Q: The target is protein BTH_I0359 from Burkholderia thailandensis: MQMIYNSPNYCVVEFPPQDGHHAMNSGGYEIVDKNAQREIFIDGELAARFREHVKQLIQAEPSLDEVDEFLGQFDSLMTQPVVLH

The starting design is an antibody Fv: VH: QVQLVQSGAEVKKPGASVKVSCKASGYTSTSYDINWMRQAPGQGLEWMGWISFLSGYTTYADKFQGRVTFTLDTSISTAYMELSRLRSDDTAVYYCARSKVVLGNLDYWGQGTLVTVSS VL: DVVMTQSPLSLPVTLGQPASISCRSSQSSQNSVLSSLLHWYLQKPGQSPQLLIYLVSNRASGVPDRFSGSGSGTDFTLKISRVEAEDVGVYYCMQTSQIPFTFGQGTKLEIK

Folding the sequences together gives this model.
């Protein structure tokens, strides 16, 4: 796993895909809203769409505010409290 | 203040092409995708695909692959949908709508553009 | 393609009474987040569709609290606690968990 983004308001951890006959793990992302102290894990087709957009976003050399705005769309899905400790 | 304003109604003959515009205003257009839908008279909604204002990346529903092209002019915040080789069952109201990137919920819609295909 | 099936297709309701519209997906997601990519729209007569509910249960800006959404897995419901004259139109559910994105057939709500 690798932290790929860290701002005062959000962080994102990438979990790379794993290839194995016993597990179908396509990888995913953990997205944390630091202010709300909530998080979500996304995988499957949603993670694939997220990954594609993140590639495009990075190429545009975005500000922290622009990345935080993009990540804010997930706030409505964040029902899990951040695991502290 | 978010607006999506589409071009006017079109009448086309079978075999022609049509290009519908969708001008976005009132928000930073590069933060959202533009989706295209159509609705035949008296029928339901059909998703045709989307284009990213950030990158120009396109996704087309398989049904329209090869006949539809989405393009952008980012200098005027305008998306275009061109549908070729028109036939009578392409008669519909065509809508653009923006979505949040990735999640796909369509929060603002254009007013619709009636395209009539008749011989 | 994911088929979204709405029930009923025609819904006559007396003013002030509750209404309920069902939407069922032909495919379930193994992932609870993907099953949450379900949205509801209202198309009033002569108008473009407007977003009512996104991500199963979240009201869009300006939508009255008499509208509520619920569901999980393959089964989703839109409820109107007290129908008003302005609620007349065709209601659509839409899934965005898989491409192509697909709509239900629509439920026409009318005042009887």
């Amino acid at each position: 796993m690798q932290m790929i983004y860290n701002s005062p308001n959000y962080c994102v951890v990438e979990f790379p895909p794993q290839d194995g006959h016993h597990a179908m793990n396509s990888g995913g992302y953990e997205i944390v809203d630091k202010n709300a102290q909530r998080e979500i894990f996304i995988d499957g087709e949603l993670a694939a769409r997220f990954r594609e957009h993140v590639k495009q976003l990075i190429q545009a050399e975005p500000s922290l505010d622009e990345v935080d705005e993009f990540l804010g769309q997930f706030d409505s899905l964040m029902t899990q409290p951040v695991v502290l400790h | 203040q978010v607006q999506l304003v589409q071009s006017g109604a079109e009448v086309k003959k079978p075999g022609a092409s049509v290009k519908v515009s969708c001008k976005a205003s009132g928000y930073t257009s590069t933060s959202y995708d533009i989706n295209w839908m159509r609705q035949a008279p008296g029928q339901g909604l059909e998703w045709m695909g989307w284009i990213s204002f950030l990158s120009g990346y396109t996704t087309y529903a398989d049904k329209f692959q090869g006949r539809v092209t989405f393009t952008l002019d980012t200098s005027i915040s305008t998306a275009y949908m061109e549908l070729s080789r028109l036939r009578s069952d392409d008669t519909a109201v065509y809508y653009c709508a923006r979505s949040k990137v990735v999640l796909g919920n369509l929060d603002y819609w254009g007013q619709g553009t009636l395209v009539t295909v008749s011989s | 393609d994911v088929v979204m099936t709405q029930s009923p297709l025609s819904l006559p309701v007396t003013l002030g009474q509750p209404a309920s519209i069902s939407c069922r997906s032909s495919q379930s997601s193994q992932n609870s987040v993907l099953s949450s990519l379900l949205h509801w729209y209202l198309q009033k007569p002569g108008q473009s569709p407007q977003l009512l509910i996104y991500l199963v249960s979240n009201r869009a800006s300006g939508v009255p609290d008499r509208f509520s959404g619920s569901g999980s897995g393959t089964d989703f419901t839109l409820k109107i606690s007290r129908v008003e004259a302005e609620d007349v139109g065709v209601y659509y559910c839409m899934q965005t968990s898989q491409i192509p994105f697909t709509f239900g057939q629509g439920t026409k709500l009318e005042i009887k």

How does it sit?

A: Heavy V101, V102 and L103 rest against target helices, on a hydrophobic patch including L46, F70, F74 and L77. Heavy L54 meets target Q56 and L57, while the light chain reaches target I40, L46 and R49. Numbering is sequential along each chain. All structures and outcomes here are model predictions, so experiments might disagree.

Q: Heavy L103 touches target Q73, F74 and L77. After L to W at position 103, is predicted binding tighter or weaker?

A: Weaker, it seems. The tryptophan keeps those partners and reaches target L46, but light L34 and L37 lose that residue. The larger ring may crowd them out.

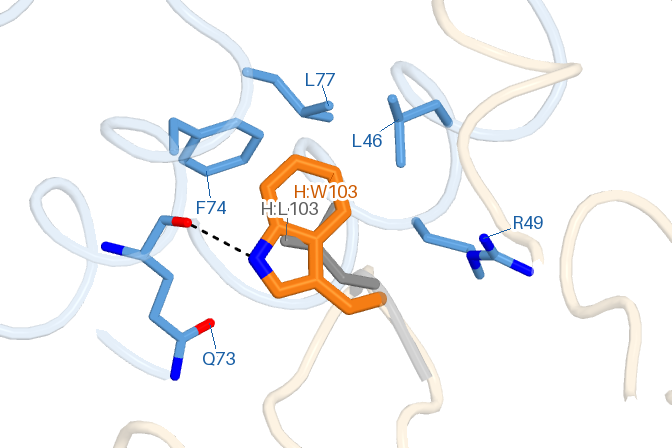
Heavy L to W at position 103, with the old side chain gray, the new one orange, and target L46, Q73, F74 and L77 blue. Only one of the repeated predictions is pictured each time, with dashes for its possible hydrogen bonds; the text goes by what most predictions agree on, which may be fewer bonds.

Q: Heavy V101 contacts target H53, F70 and Q73, and light Q98 grazes target E45 and R49. Is it favorable to combine heavy L to M at position 54, heavy V to Q at 101 and light Q to N at 98?

A: Neutral, by prediction. Heavy M54 still meets target Q56 and L57, and heavy Q101 still lies against target H53 and F70, which may explain the tie.

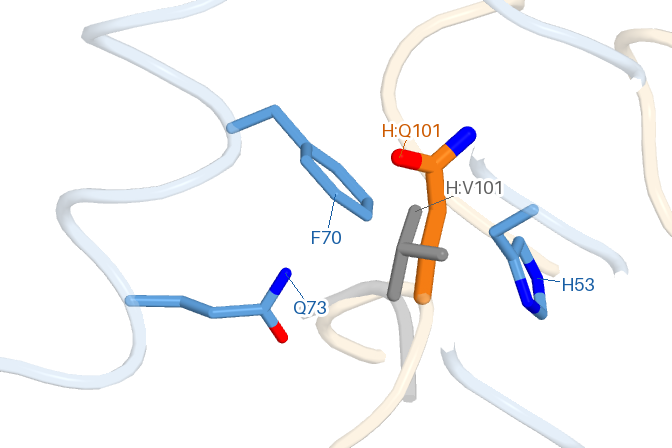
Heavy V to Q at position 101, with target H53, F70 and Q73.

Q: Heavy K100 touches target Q73, while heavy N105 has no lasting partner. Can a variant with heavy K to E at position 100, V to P at 101 and N to Q at 105 out-bind the start?

A: Yes, it is predicted to, and it becomes the working design. Heavy E100 keeps target Q73, heavy P101 keeps target H53 and F70, and the heavy L103 backbone gains a hydrogen bond to target Q73. Proline may stiffen the loop, though no swap is isolated.

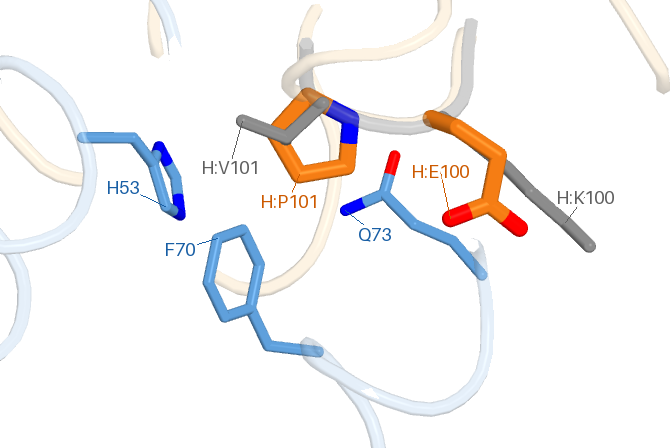
Heavy V to P at position 101 and K to E at 100, with target H53, F70 and Q73.

Q: Heavy S31 grazes target E69. Tell me whether S to N at position 31 gains or loses predicted affinity.

A: Neither, so serine stays. Heavy N31 and Y32 both hydrogen-bond to target E69, without evident benefit.

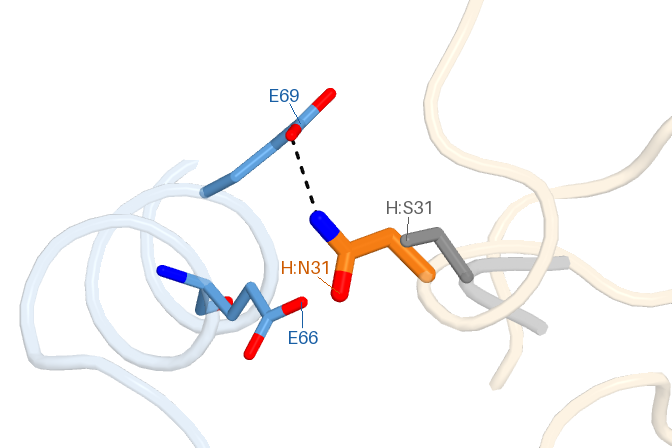
Heavy S to N at position 31, with target E66 and E69.

Q: Heavy L54 leans on target Q56 and L57, heavy Q105 lacks a partner, and light S97 skims target E45 and R49. After heavy L to S at position 54, heavy Q to P at 105 and light S to T at 97, is binding tighter or weaker?

A: Far weaker, in the model. Heavy S54 loses the leucine's contacts, and heavy V102 no longer rests against target R49. Lost hydrophobic surface or a proline-distorted loop could be responsible.

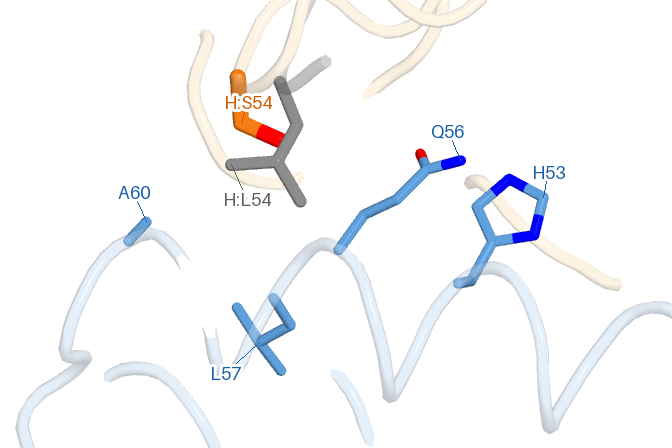
Heavy L to S at position 54, with target Q56 and L57.

Q: Heavy S31 and Y57 brush target E69 and E52 respectively, and heavy E100 touches target Q73. Are heavy S to N at position 31, Y to S at 57 and E to L at 100 favorable together?

A: The prediction is neutral. Heavy L100 keeps target Q73, heavy S57 finds no partner, and heavy Y32 bonds to target E69. Gains and losses may cancel.

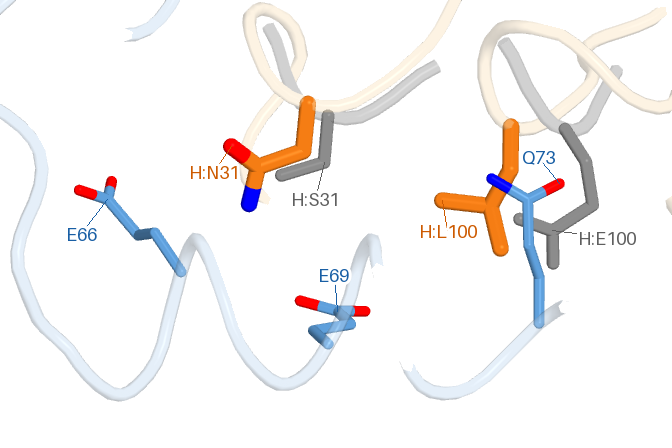
Heavy E to L at position 100 and S to N at 31, with target E66, E69 and Q73.

Q: Heavy D33 and light Q30 make no stable contact. Can heavy D to Y at position 33, heavy E to L at 100 and light Q to G at 30 out-bind the working design?

A: Yes, by prediction, and all three carry forward. Heavy Y33 hydrogen-bonds to target H53 and Q56, heavy S52 also bonds to target Q56, and heavy L100 stays against target Q73. Tyrosine's reach plausibly helps, but its share is unknown.

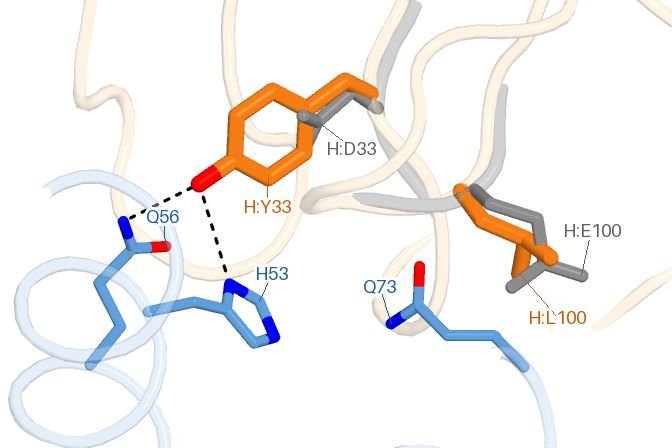
Heavy D to Y at position 33 and E to L at 100, with target H53, Q56 and Q73.

Q: Heavy P101 and L103 cover the hydrophobic patch, and heavy S31 skims target E69. Does affinity rise or fall with heavy S to Y at position 31, P to S at 101 and L to P at 103?

A: Computed affinity falls sharply, and the pose changes. Heavy Y31 meets target H21, heavy S101 bonds to target D43, and heavy P103 only grazes target L46. The loop probably loses its hydrophobic anchor.

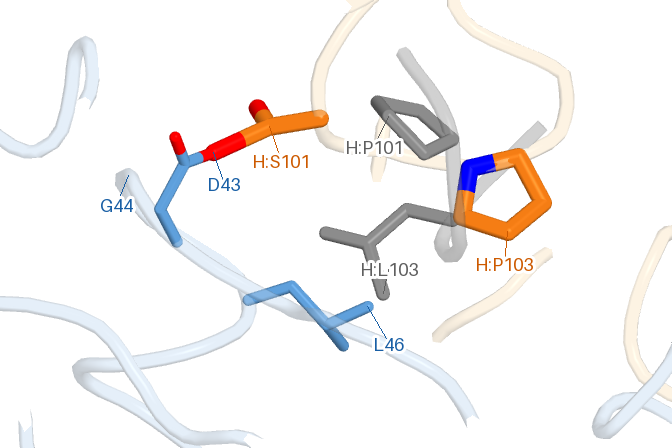
Heavy P to S at position 101 and L to P at 103, with the old binder overlaid on the new pose near target D43, G44 and L46.

Q: Heavy W50 and light F101 rest on target R49, and heavy Y57 on target E52. Is it favorable to combine heavy W to E at position 50, heavy Y to H at 57 and light F to Y at 101?

A: No, it is predicted to be unfavorable. Light Y101 hydrogen-bonds to target R49, but heavy E50 forms no salt bridge, and heavy H57 hardly reaches target E52. Losing aromatic contact may outweigh the new bond.

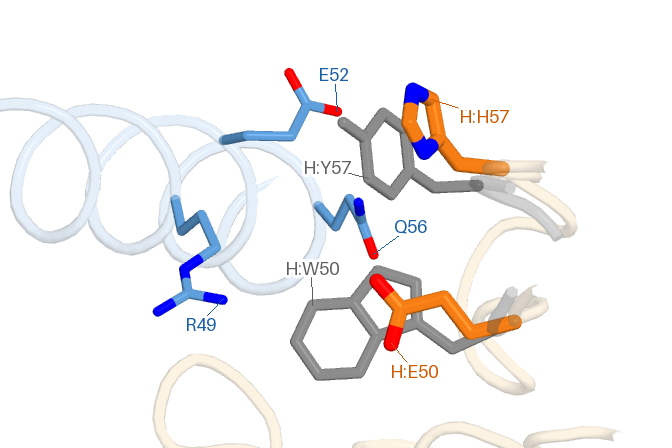
Heavy Y to H at position 57 and W to E at 50, with target R49, E52 and Q56.

Q: Heavy Y57 still meets target E52, and heavy P101 and L103 the patch. Can heavy Y to D at position 57, P to N at 101 and L to V at 103 beat the working design?

A: No, predicted binding falls far short. Heavy N101 bonds to target Q73, but heavy V103 retains only target F74, and heavy D57 puts negative charge beside target E52. Repulsion and thinner packing may both contribute.

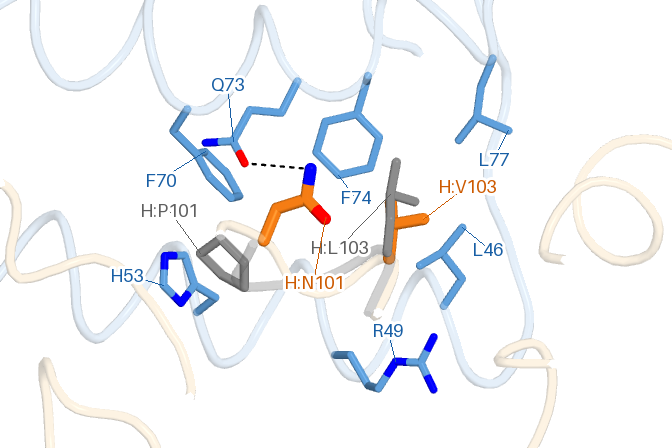
Heavy L to V at position 103 and P to N at 101, with target F70, Q73, F74 and L77.

Q: Heavy P101 sits against target H53 and F70. Tell me whether P to Y at position 101 alone gains or loses affinity.

A: It loses predicted affinity. The tyrosine bonds to target E69, but heavy V102 comes off target L46 and F70. Compact proline may seat its neighbor better.

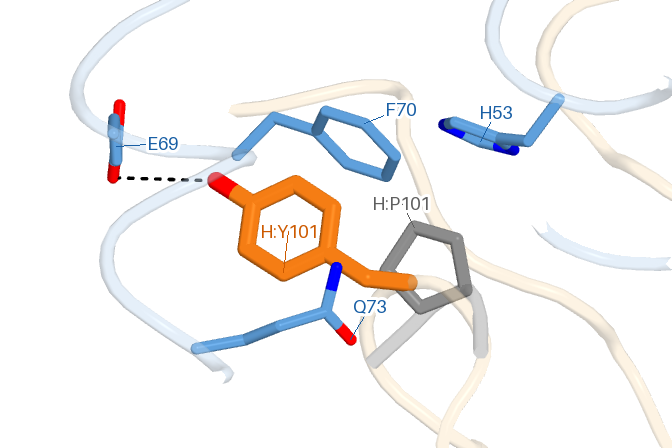
Heavy P to Y at position 101, with target H53, E69, F70 and Q73.

Q: Heavy V102 nestles among target L46, R49, F70 and F74. After V to Y at position 102, is binding tighter or weaker?

A: Much weaker, the model suggests. The tyrosine bonds to the target L46 backbone but loses target F70, while heavy Y33 loses its hydrogen bonds and heavy W50 leaves target R49. The ring seems too bulky here.

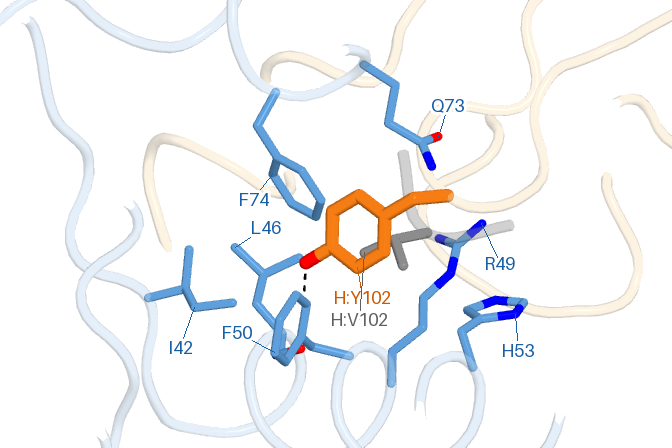
Heavy V to Y at position 102, with target L46, R49, F50 and F74.

Q: The light I99 backbone bonds to target E45, and heavy Y57 and P101 sit as before. Are heavy Y to F at position 57, heavy P to N at 101 and light I to G at 99 favorable together?

A: No, the prediction is strongly unfavorable. No reliable binding arrangement emerges, so contacts cannot explain why.

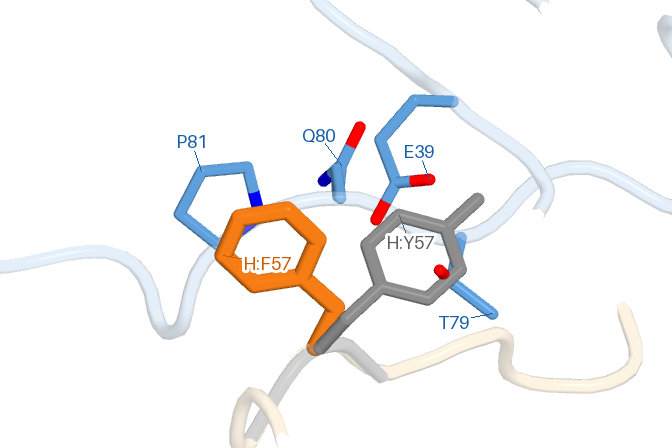
Heavy Y to F at position 57, with the old binder overlaid on the new pose near target E39, T79, Q80 and P81.

Q: Heavy Y57 lies against target E52. Can Y to E at position 57 alone out-bind the working design?

A: No, it is expected to fall short. The glutamate sits near target E52, suggesting repulsion, and heavy Y33 loses its bond to target Q56.

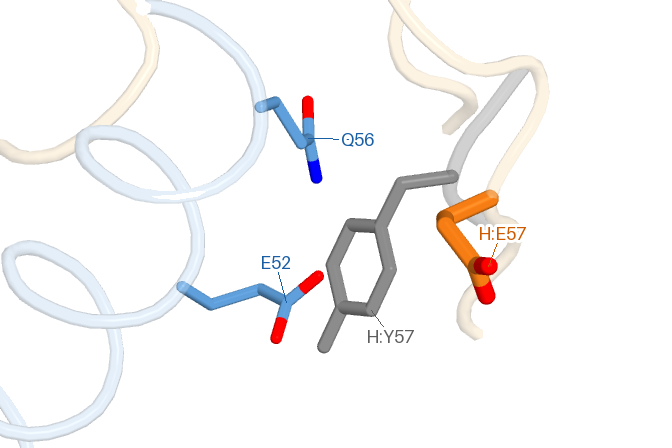
Heavy Y to E at position 57, with target E52 and Q56.

Q: Heavy S31 still only brushes target E69. On this working design, does S to N at position 31 gain or lose affinity?

A: It gains a little predicted affinity and is kept. Heavy N31 hydrogen-bonds to target H53, E69 and the E66 backbone, and touches target F70, although heavy Y33 gives up target H53. The swap was neutral earlier, so its value probably depends on its neighbors.

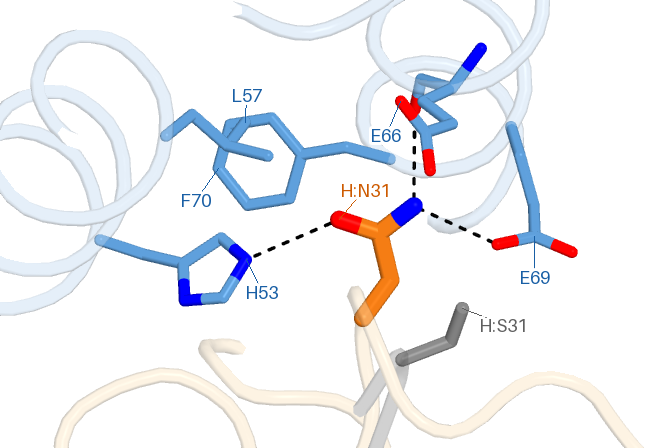
Heavy S to N at position 31, with target H53, E66, E69 and F70.

Q: Which design is best overall?

A: That variant, predicted to bind far better than the start. It carries heavy N31, Y33, L100, P101 and Q105, plus light G30: VH: QVQLVQSGAEVKKPGASVKVSCKASGYTSTNYYINWMRQAPGQGLEWMGWISFLSGYTTYADKFQGRVTFTLDTSISTAYMELSRLRSDDTAVYYCARSLPVLGQLDYWGQGTLVTVSS VL: DVVMTQSPLSLPVTLGQPASISCRSSQSSGNSVLSSLLHWYLQKPGQSPQLLIYLVSNRASGVPDRFSGSGSGTDFTLKISRVEAEDVGVYYCMQTSQIPFTFGQGTKLEIK

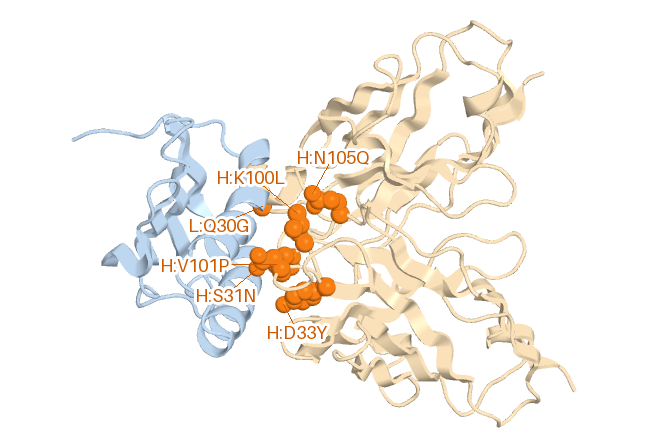
The final complex, with the target pale blue, the binder pale orange and changed side chains as orange spheres.

Q: What does this target want from a binder?

A: The predictions favor modestly sized hydrophobic side chains, heavy P101, V102 and L103, on the patch around target F70 and F74. Around them, they favor hydrogen-bonding groups at heavy 31 and 33, leucine or methionine at heavy 54, and aromatic rings at heavy 50 and light 101 against target R49. They disfavor large rings at heavy 101 to 103, and negative charge at heavy 57 beside target E52.